How does an antibody grip a surface that mixes charge, hydrocarbon and bare backbone? This site on the type II nicking enzyme V.NmeAIP of Neisseria meningitidis sets acid-rich helices beside nonpolar side chains, strands and polar loops. Any polar group that a binder covers gives up water and needs a partner in return.

Target sequence: MTDIFTTSKRSFVMLKIHSKETKPEVLVRKFLFFQGFRYRKNDKRYVGKPDIVLSKYKTVVFIHGCFWYGHSCNKGHIPKSNTDFWLEKITKNCERDIKNETELEKIGFKVIVVWECELKNKAICRERLNRLVREIKDAV

Starting antibody Fv: VH: QVQLVQSGAEVKKPGASVKVSCKAFGYTFTNYYIHWVRQAPGQGLEWVGWINPSSGDTNYAQKFQGRVTMTRDTSISTAYMELSRLRSDDTAVYYCARFQKKLDNLDIWGQGTMVTVSS VL: DIQMTQSPSSVSASVGDRVTIACRASESIYYFLNWYQQRPGKAPQLLIYAASRLQSGVPSRFSGSGSGTDFTLTINSLQPEDFATYYCQQFPTKVLTFGGGTKLEIK

Computed backbone of the complex, before any changes:
């Protein structure tokens, strides 16, 4: 679908979607819906329970918390208390996710990950969500 | 099959530039940073830099600042590294490698591209 | 930048031997250390990640240990295909650093 919104309109829509009370996955889902995408959520047929499934584009989107998945932006925020426990839990989560992504890619899905840190700042969030649209539409 | 396939060997004269390509297969190209690592004959591994294919953002080792440019074309799942003002000590095998950001490792490597810089 | 120091720079050993290779970081990197194997004429391959976890397909004779600044790679009962160069590597927030390598040669 061709984007019919001007840059100013798109900026205004971003401000309305980006609310401090909106959960990251809801924010992304609302943005994609406003952009004209059709998707499924909570589709149990797909390993890893992707936050968003766009069947038309053979694409799944995961929204990951930076701490629980060991994203590099947060390496210095590992709790000092019980450090070994948290590192083991993060590593196990990452290993499971990699396995699930591989399985999805083997059945022909494109797997896109959006990190929560990319959604916190309004300007960064706008840029990330615009990239997400392009990544979904890219044939590969 | 998940793999990175690099362009062929290059022979260059000092002062020239080289552009090496790295095409990704079997995975979602924009999900993984591509790192470039070089190895001079008989030497260890030297990090050159990375590119985020999703954003186009780059970060280069200080030694290469001003001489290296990393780009990508997401429509063909290909990353590029261009090194300019070549010197004889740039002679090396240049590898691209996929960065698995969830586990912070280089889990898939290209086969390497030999770049020879000689008079 | 974090400096990675490997020792020894080379080691000679026989098939069946047990070999230990050390890697030291200039400051604490917790568990964030990887090991790579590079056979002659080949690209490096990921061997161990997060200090001690084996990559898929890596034989159980390989093990890694350590945390903080001091790490070891151990090969129990060397096989002919294990004669290679081994690199440790810390993973970065932005900058990636390799150790100098340890060449494992047949005696």
């Amino acid at each position: 679908m061709t984007d019919i919104f001007t840059t100013s309109k798109r900026s205004f829509v971003m401000l309305k979607i980006h609310s401090k009370e909106t959960k990251p996955e809801v924010l992304v889902r609302k943005f994609l819906f406003f952009q004209g995408f059709r998707y499924r959520k909570n589709d149990k047929r797909y390993v890893g329970k992707p936050d968003i499934v766009l069947s038309k584009y053979k694409t799944v989107v995961f929204i990951h918390g930076c701490f629980w998945y060991g994203h590099s932006c947060n390496k210095g925020h590992i709790p000092k208390s019980n450090t070994d426990f948290w590192l083991e839990k993060i590593t196990k989560n990452c290993e499971r996710d990699i396995k699930n992504e591989t399985e999805l890619e083997k059945i022909g899905f494109k797997v896109i990950v959006v990190w929560e840190c990319e959604l916190k700042n309004k300007a960064i969030c706008r840029e990330r969500l615009n990239r997400l649209v392009r990544e979904i539409k890219d044939a590969v | 099959q998940v793999q990175l396939v690099q362009s062929g060997a290059e022979v260059k004269k000092p002062g020239a530039s080289v552009k090496v390509s790295c095409k990704a297969f079997g995975y979602t190209f924009t999900n993984y940073y591509i790192h470039w690592v070089r190895q001079a004959p008989g030497q260890g591994l030297e990090w050159v830099g990375w590119i985020n294919p999703s954003s186009g953002d780059t970060n280069y080792a200080q030694k290469f600042q001003g001489r290296v440019t990393m780009t990508r074309d997401t429509s063909i799942s290909t990353a590029y590294m261009e090194l300019s003002r070549l010197r004889s000590d740039d002679t090396a095998v240049y590898y691209c490698a996929r960065f698995q950001k969830k586990l912070d490792n280089l889990d898939i490597w290209g086969q390497g591209t030999m770049v020879t810089v000689s008079s | 930048d974090i400096q990675m120091t490997q020792s020894p720079s080379s080691v000679s050993a026989s098939v069946g031997d047990r070999v230990t290779i050390a890697c030291r970081a200039s400051e604490s990197i917790y568990y964030f250390l990887n090991w790579y194997q590079q056979r002659p004429g080949k690209a490096p391959q990921l061997l161990i990640y997060a200090a001690s976890r084996l990559q898929s397909g890596v034989p159980s004779r390989f093990s890694g240990s350590g945390s903080g600044t001091d790490f070891t790679l151990t090969i129990n009962s060397l096989q002919p295909e294990d004669f290679a160069t081994y690199y440790c590597q810390q993973f970065p927030t932005k900058v990636l650093t390799f150790g100098g390598g340890t060449k494992l040669e047949i005696k």

All structures and binding outcomes here are a model's predictions, and none comes from an experiment. HC and LC mark the antibody's heavy and light chains, residues with neither label belong to the target, and numbering runs sequentially along each chain.

Q: Round 1 puts HC Q100I and LC R53H into the starting design. What happens?

A: Predicted affinity decreases sharply, and the starting design remains the current lead. There, HC Gln100 rests on Ile98, while LC Arg53 forms salt bridges with Glu88 and Glu95. The mutant cannot be placed reliably, so lost charge pairing is only a possible cause.

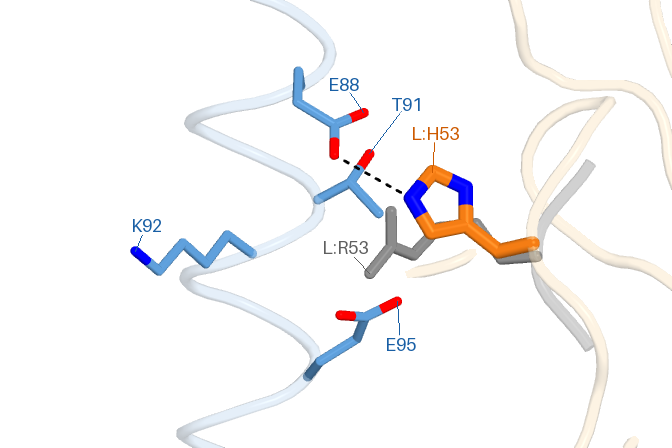
LC R53H is shown near Glu88, Thr91, Lys92 and Glu95, with the old side chain gray, the new one orange and target residues blue. Throughout, dashed lines are the polar contacts of just the one model drawn; the description keeps to bonds found in a majority of the models.

Q: What do HC Q100E and HC D104Q, both in CDR-H3, do in round 2?

A: The pair is predicted to stabilize the complex and is carried forward. HC Glu100 keeps the contact with Ile98. HC Gln104 trades the aspartate's salt bridge to Lys75 for a hydrogen bond to the Gly70 backbone. A longer, neutral amide may suit this loop, though either mutation could supply the gain.

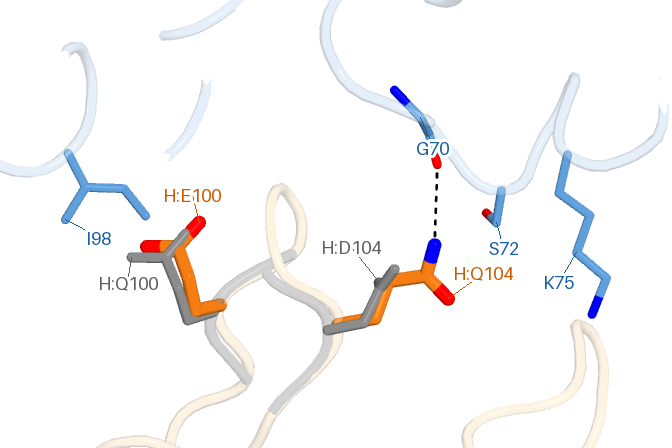
HC D104Q and HC Q100E appear with Gly70, Ser72, Lys75 and Ile98.

Q: Round 3 combines HC K101N, LC Y31G and LC K94G. How does it fare?

A: Predicted affinity increases, and all three join the current lead. HC Lys101 only grazes His71 and Trp115, whereas the shorter asparagine hydrogen-bonds to His71 and Ser72. In CDR-L1, glycine gives up the tyrosine's hydrogen bond to Asp84 and most of its contact with Leu87. LC position 94 has no lasting contact either way. The new loop bonds may outweigh the losses, but the credit cannot be divided.

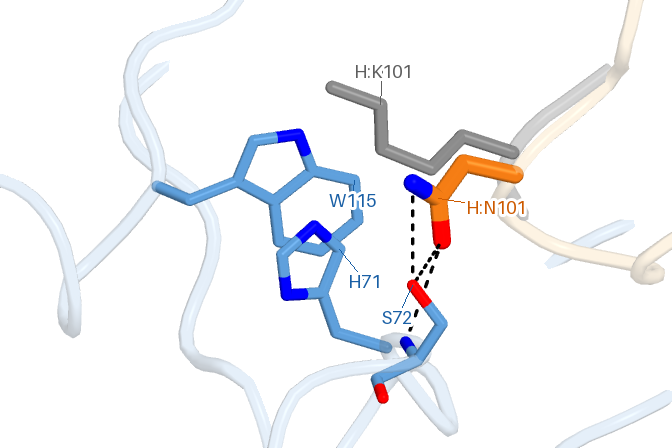
HC K101N is drawn beside His71, Ser72 and Trp115.

Q: What follows from LC Y30I alone in round 4?

A: The mutant is predicted to bind slightly better and becomes the current lead. The tyrosine in CDR-L1 lies against Lys80, and isoleucine reaches Ile78 as well. A branched hydrocarbon plausibly fits this small nonpolar patch more closely.

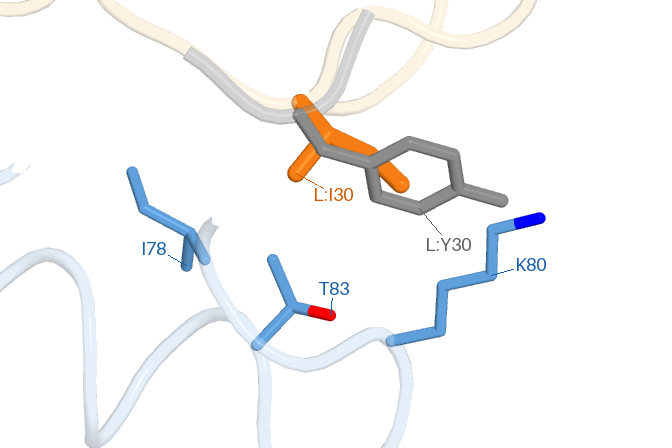
LC Y30I is shown with Ile78, Lys80 and Thr83.

Q: How do HC T30N and HC Q104T perform in round 5?

A: They probably underperform in silico and are dropped. HC Asn30 turns a glancing CDR-H1 contact with Glu135 into a hydrogen bond. HC Thr104, however, loses the bond to the Gly70 backbone, perhaps for lack of reach, and HC Asn101 loses its bond to His71.

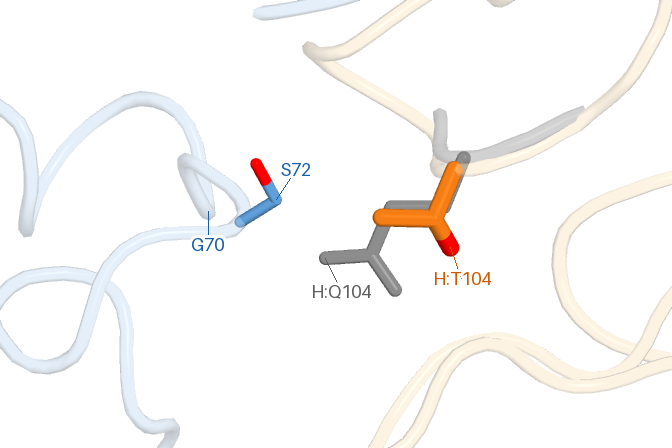
HC Q104T appears beside Gly70 and Ser72.

Q: Round 6 brings HC N101K, HC Q104D and LC G31Y. What is the effect?

A: These reversions are predicted to be very damaging, so the current lead stands. The Lys75 salt bridge returns, but the hydrogen bonds to His71 and Gly70 go, and LC Tyr31 merely brushes Lys75. HC Lys102 also loses packing against His64, Tyr69 and Ile98. The restored charge pair apparently cannot compensate.

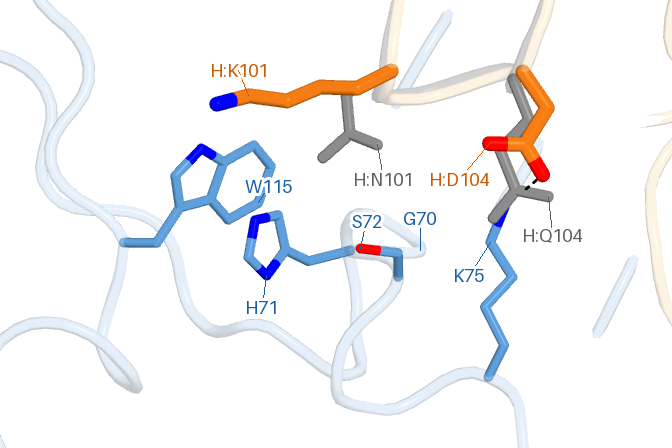
HC N101K and HC Q104D are shown with Gly70, His71, Ser72, Lys75 and Trp115.

Q: What about LC F32S with LC A50L in round 7?

A: This design is predicted to bind far worse and is set aside. The ring of LC Phe32 lies on Leu87, while serine finds no stable partner. In CDR-L2, leucine touches Thr91 just as alanine does. Lost hydrophobic contact is a reasonable explanation, although the leucine's bulk may also matter.

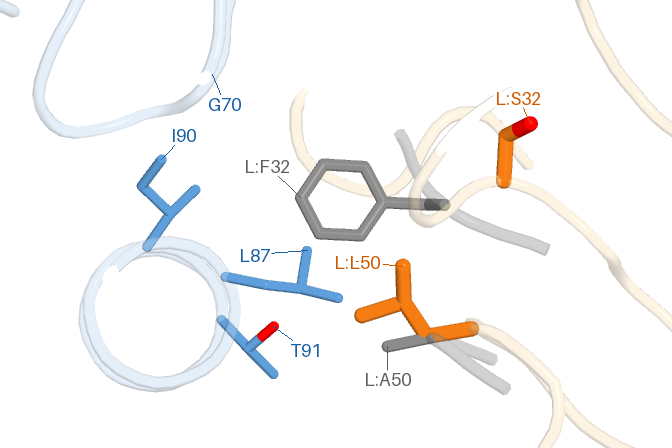
LC F32S and LC A50L are drawn with Gly70, Leu87, Ile90 and Thr91.

Q: Round 8 makes one mutation, HC K102F. How does the complex respond?

A: The mutation is predicted to destabilize it greatly and is discarded. HC Lys102 lies among Tyr69, Cys94, Asp97, Ile98 and Trp115, hydrogen-bonds to His64 and pairs with Glu101. With phenylalanine, no dependable binding arrangement emerges. The pocket seems to need a slender hydrocarbon chain with a charged tip, which a rigid, neutral ring cannot imitate.

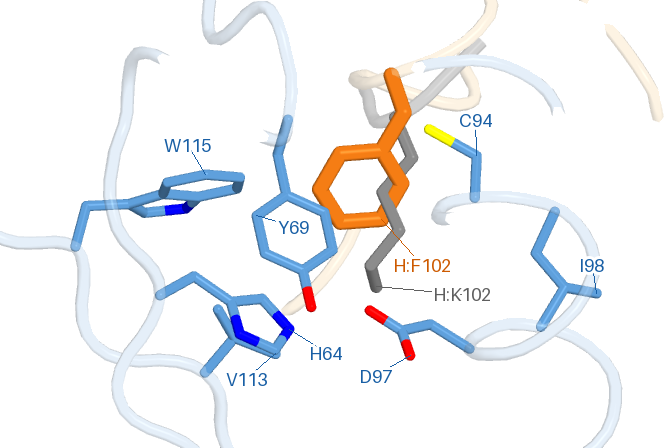
HC K102F is shown among His64, Tyr69, Cys94, Asp97, Ile98 and Trp115.

Q: Where does LC R53W leave the design in round 9?

A: It is predicted to be tolerated, with no clear change, and is not adopted. In the current lead, LC Arg53 touches Thr91 and sits near the like-charged Lys92, without its starting salt bridges. Tryptophan spreads across Thr91, Lys92 and Glu95, but LC Tyr49 loses its packing on Glu95. The gains and losses may cancel.

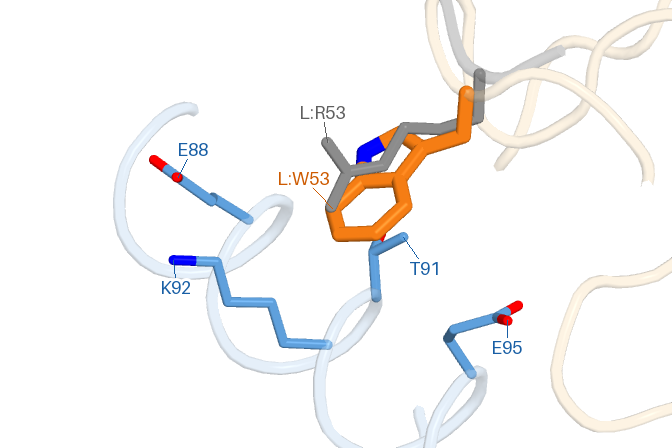
LC R53W appears with Glu88, Thr91, Lys92 and Glu95.

Q: Round 10 joins HC N31V, HC S54Y and LC A50N. What results?

A: Predicted affinity decreases steeply, and none is kept. Valine cannot replace the hydrogen bond from HC Asn31 to the Val113 backbone. In CDR-H2, tyrosine leans on Arg131 and Glu135 without the serine's hydrogen bonds. LC Asn50 gains a bond to Thr91, but HC Thr28 loses its bonds to Glu105. Together these changes suggest that the heavy chain's polar network matters.

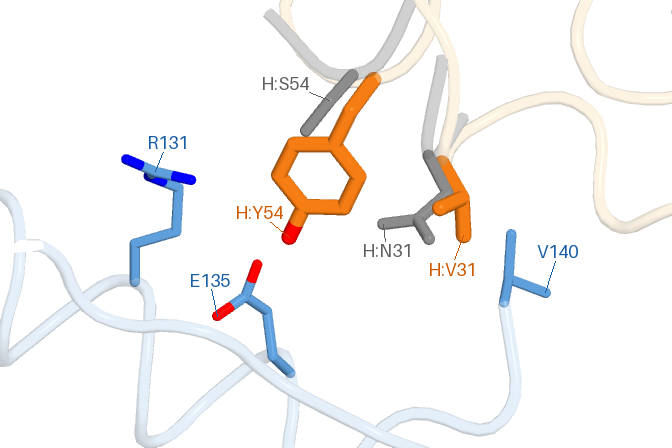
HC S54Y and HC N31V are shown with Arg131, Glu135 and Val140, the old binder overlaid on the new pose.

Q: How do HC E100W and HC Q104Y compare with the current lead in round 11?

A: They underperform badly in silico and are dropped. Tryptophan adds Cys94 to the Ile98 contact, and tyrosine bonds to the backbone of His71 as well as Gly70. These local gains do not explain the result. HC Lys102 loses packing against His64 and Tyr69, so the large rings may unseat it.

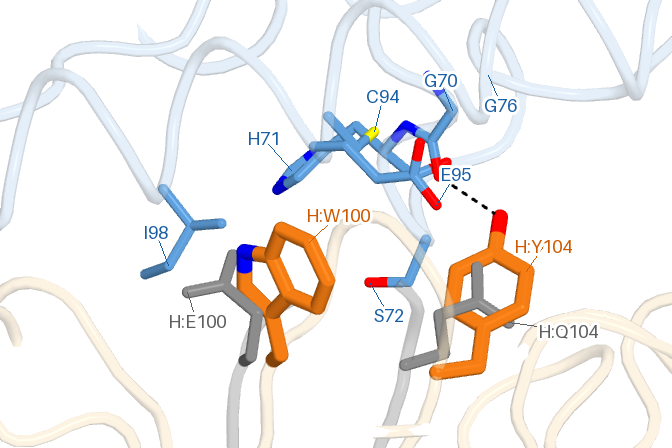
HC Q104Y and HC E100W appear with Gly70, His71, Ser72, Cys94 and Ile98.

Q: What does LC I30M do in round 12?

A: Predicted affinity is essentially unchanged, and isoleucine stays. Methionine contacts His77 in place of Ile78 and Lys80, suggesting that this loop offers a nonpolar side chain more than one resting place.

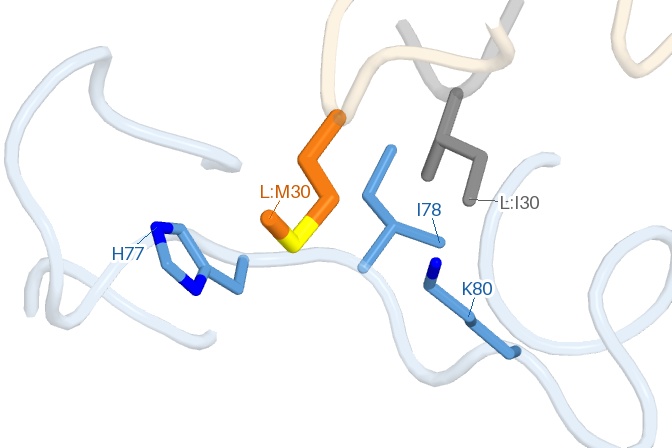
LC I30M is drawn near His77, Ile78 and Lys80.

Q: Round 13 applies HC E100Q, HC N101K and LC G31Y. What is the outcome?

A: The set is predicted to destabilize the complex severely and is rejected. HC Gln100 still meets Ile98. Lysine touches His71 and Trp115 but lacks the asparagine's hydrogen bond, and tyrosine only skims Lys75. HC Thr28 loses its bonds to Glu105, so the disturbance appears to spread.

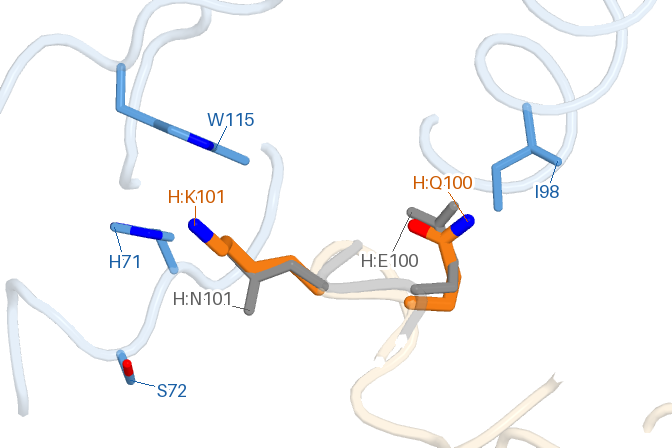
HC N101K and HC E100Q are shown with His71, Ser72, Ile98 and Trp115.

Q: What comes of HC N101K, HC Q104R and LC F32L in round 14?

A: The mutant is predicted to bind much worse, leaving the current lead in place. Arginine preserves the Gly70 backbone bond, and leucine still touches Leu87. The His71 hydrogen bond disappears, along with HC Lys102 packing against His64 and Tyr69. Extra positive charge near the loop bearing Lys75 may contribute.

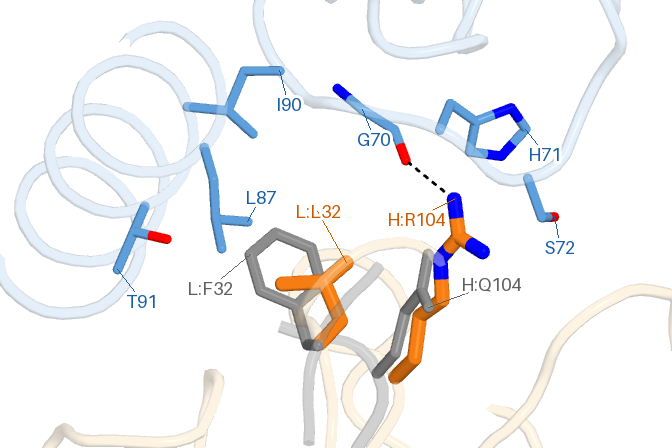
LC F32L and HC Q104R appear with Gly70, His71, Ser72, Leu87, Ile90 and Thr91.

Q: Round 15 pairs HC N101K with LC G31Y. How does it turn out?

A: The pair is predicted to be highly damaging and is not retained. Again lysine exchanges the His71 hydrogen bond for contact with His71 and Trp115, while tyrosine grazes Lys75 without recovering its bond to Asp84. At least one of these reversions is therefore costly, but neither is tested alone.

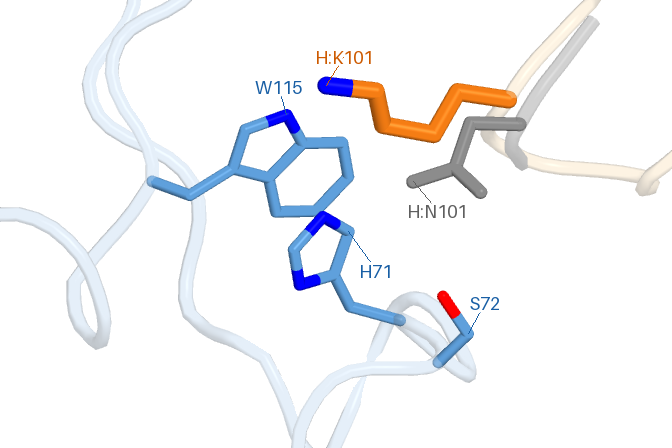
HC N101K is shown beside His71, Ser72 and Trp115.

The best design overall comes from round 4 and is predicted to bind far better than the start, with a confidently modelled interface. It carries HC Q100E, K101N and D104Q, with LC Y30I, Y31G and K94G.

Final sequence: VH: QVQLVQSGAEVKKPGASVKVSCKAFGYTFTNYYIHWVRQAPGQGLEWVGWINPSSGDTNYAQKFQGRVTMTRDTSISTAYMELSRLRSDDTAVYYCARFENKLQNLDIWGQGTMVTVSS VL: DIQMTQSPSSVSASVGDRVTIACRASESIIGFLNWYQQRPGKAPQLLIYAASRLQSGVPSRFSGSGSGTDFTLTINSLQPEDFATYYCQQFPTGVLTFGGGTKLEIK

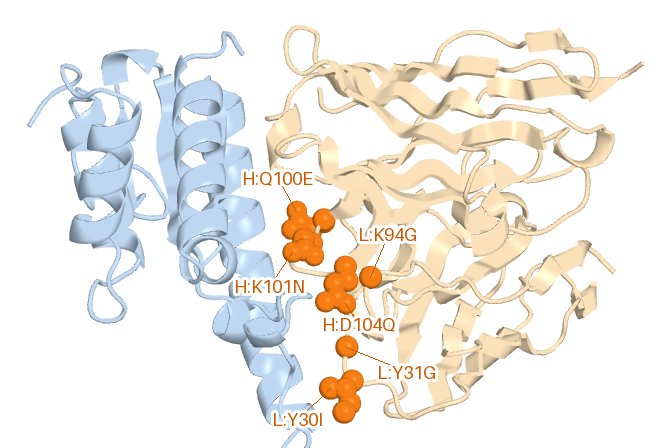
The whole final complex shows the target in pale blue and the binder in pale orange, with side chains that differ from the start as orange spheres.

What does this target want? The predictions favor a CDR-H3 built around HC Lys102, its chain enclosed and its charge paired with Glu101, while HC Glu100 and HC Leu103 cover Ile98. They favor neutral amides toward the target loop, with HC Asn101 bonding to His71 and HC Gln104 to the Gly70 backbone. Small polar side chains at HC Thr28, HC Asn31 and HC Ser54 complete the heavy chain's hydrogen bonds.

On the light chain, the favored pattern is isoleucine or methionine at LC position 30, then LC Gly31, and LC Phe32 against Leu87, while LC position 53 accepts arginine or tryptophan. The clearest predicted hazard is replacing HC Lys102 with phenylalanine. Evidence from combined mutations also argues against lysine at HC position 101 alongside LC Tyr31, large rings at HC positions 100 and 104, and giving up the hydrogen bonds of CDR-H1 and CDR-H2.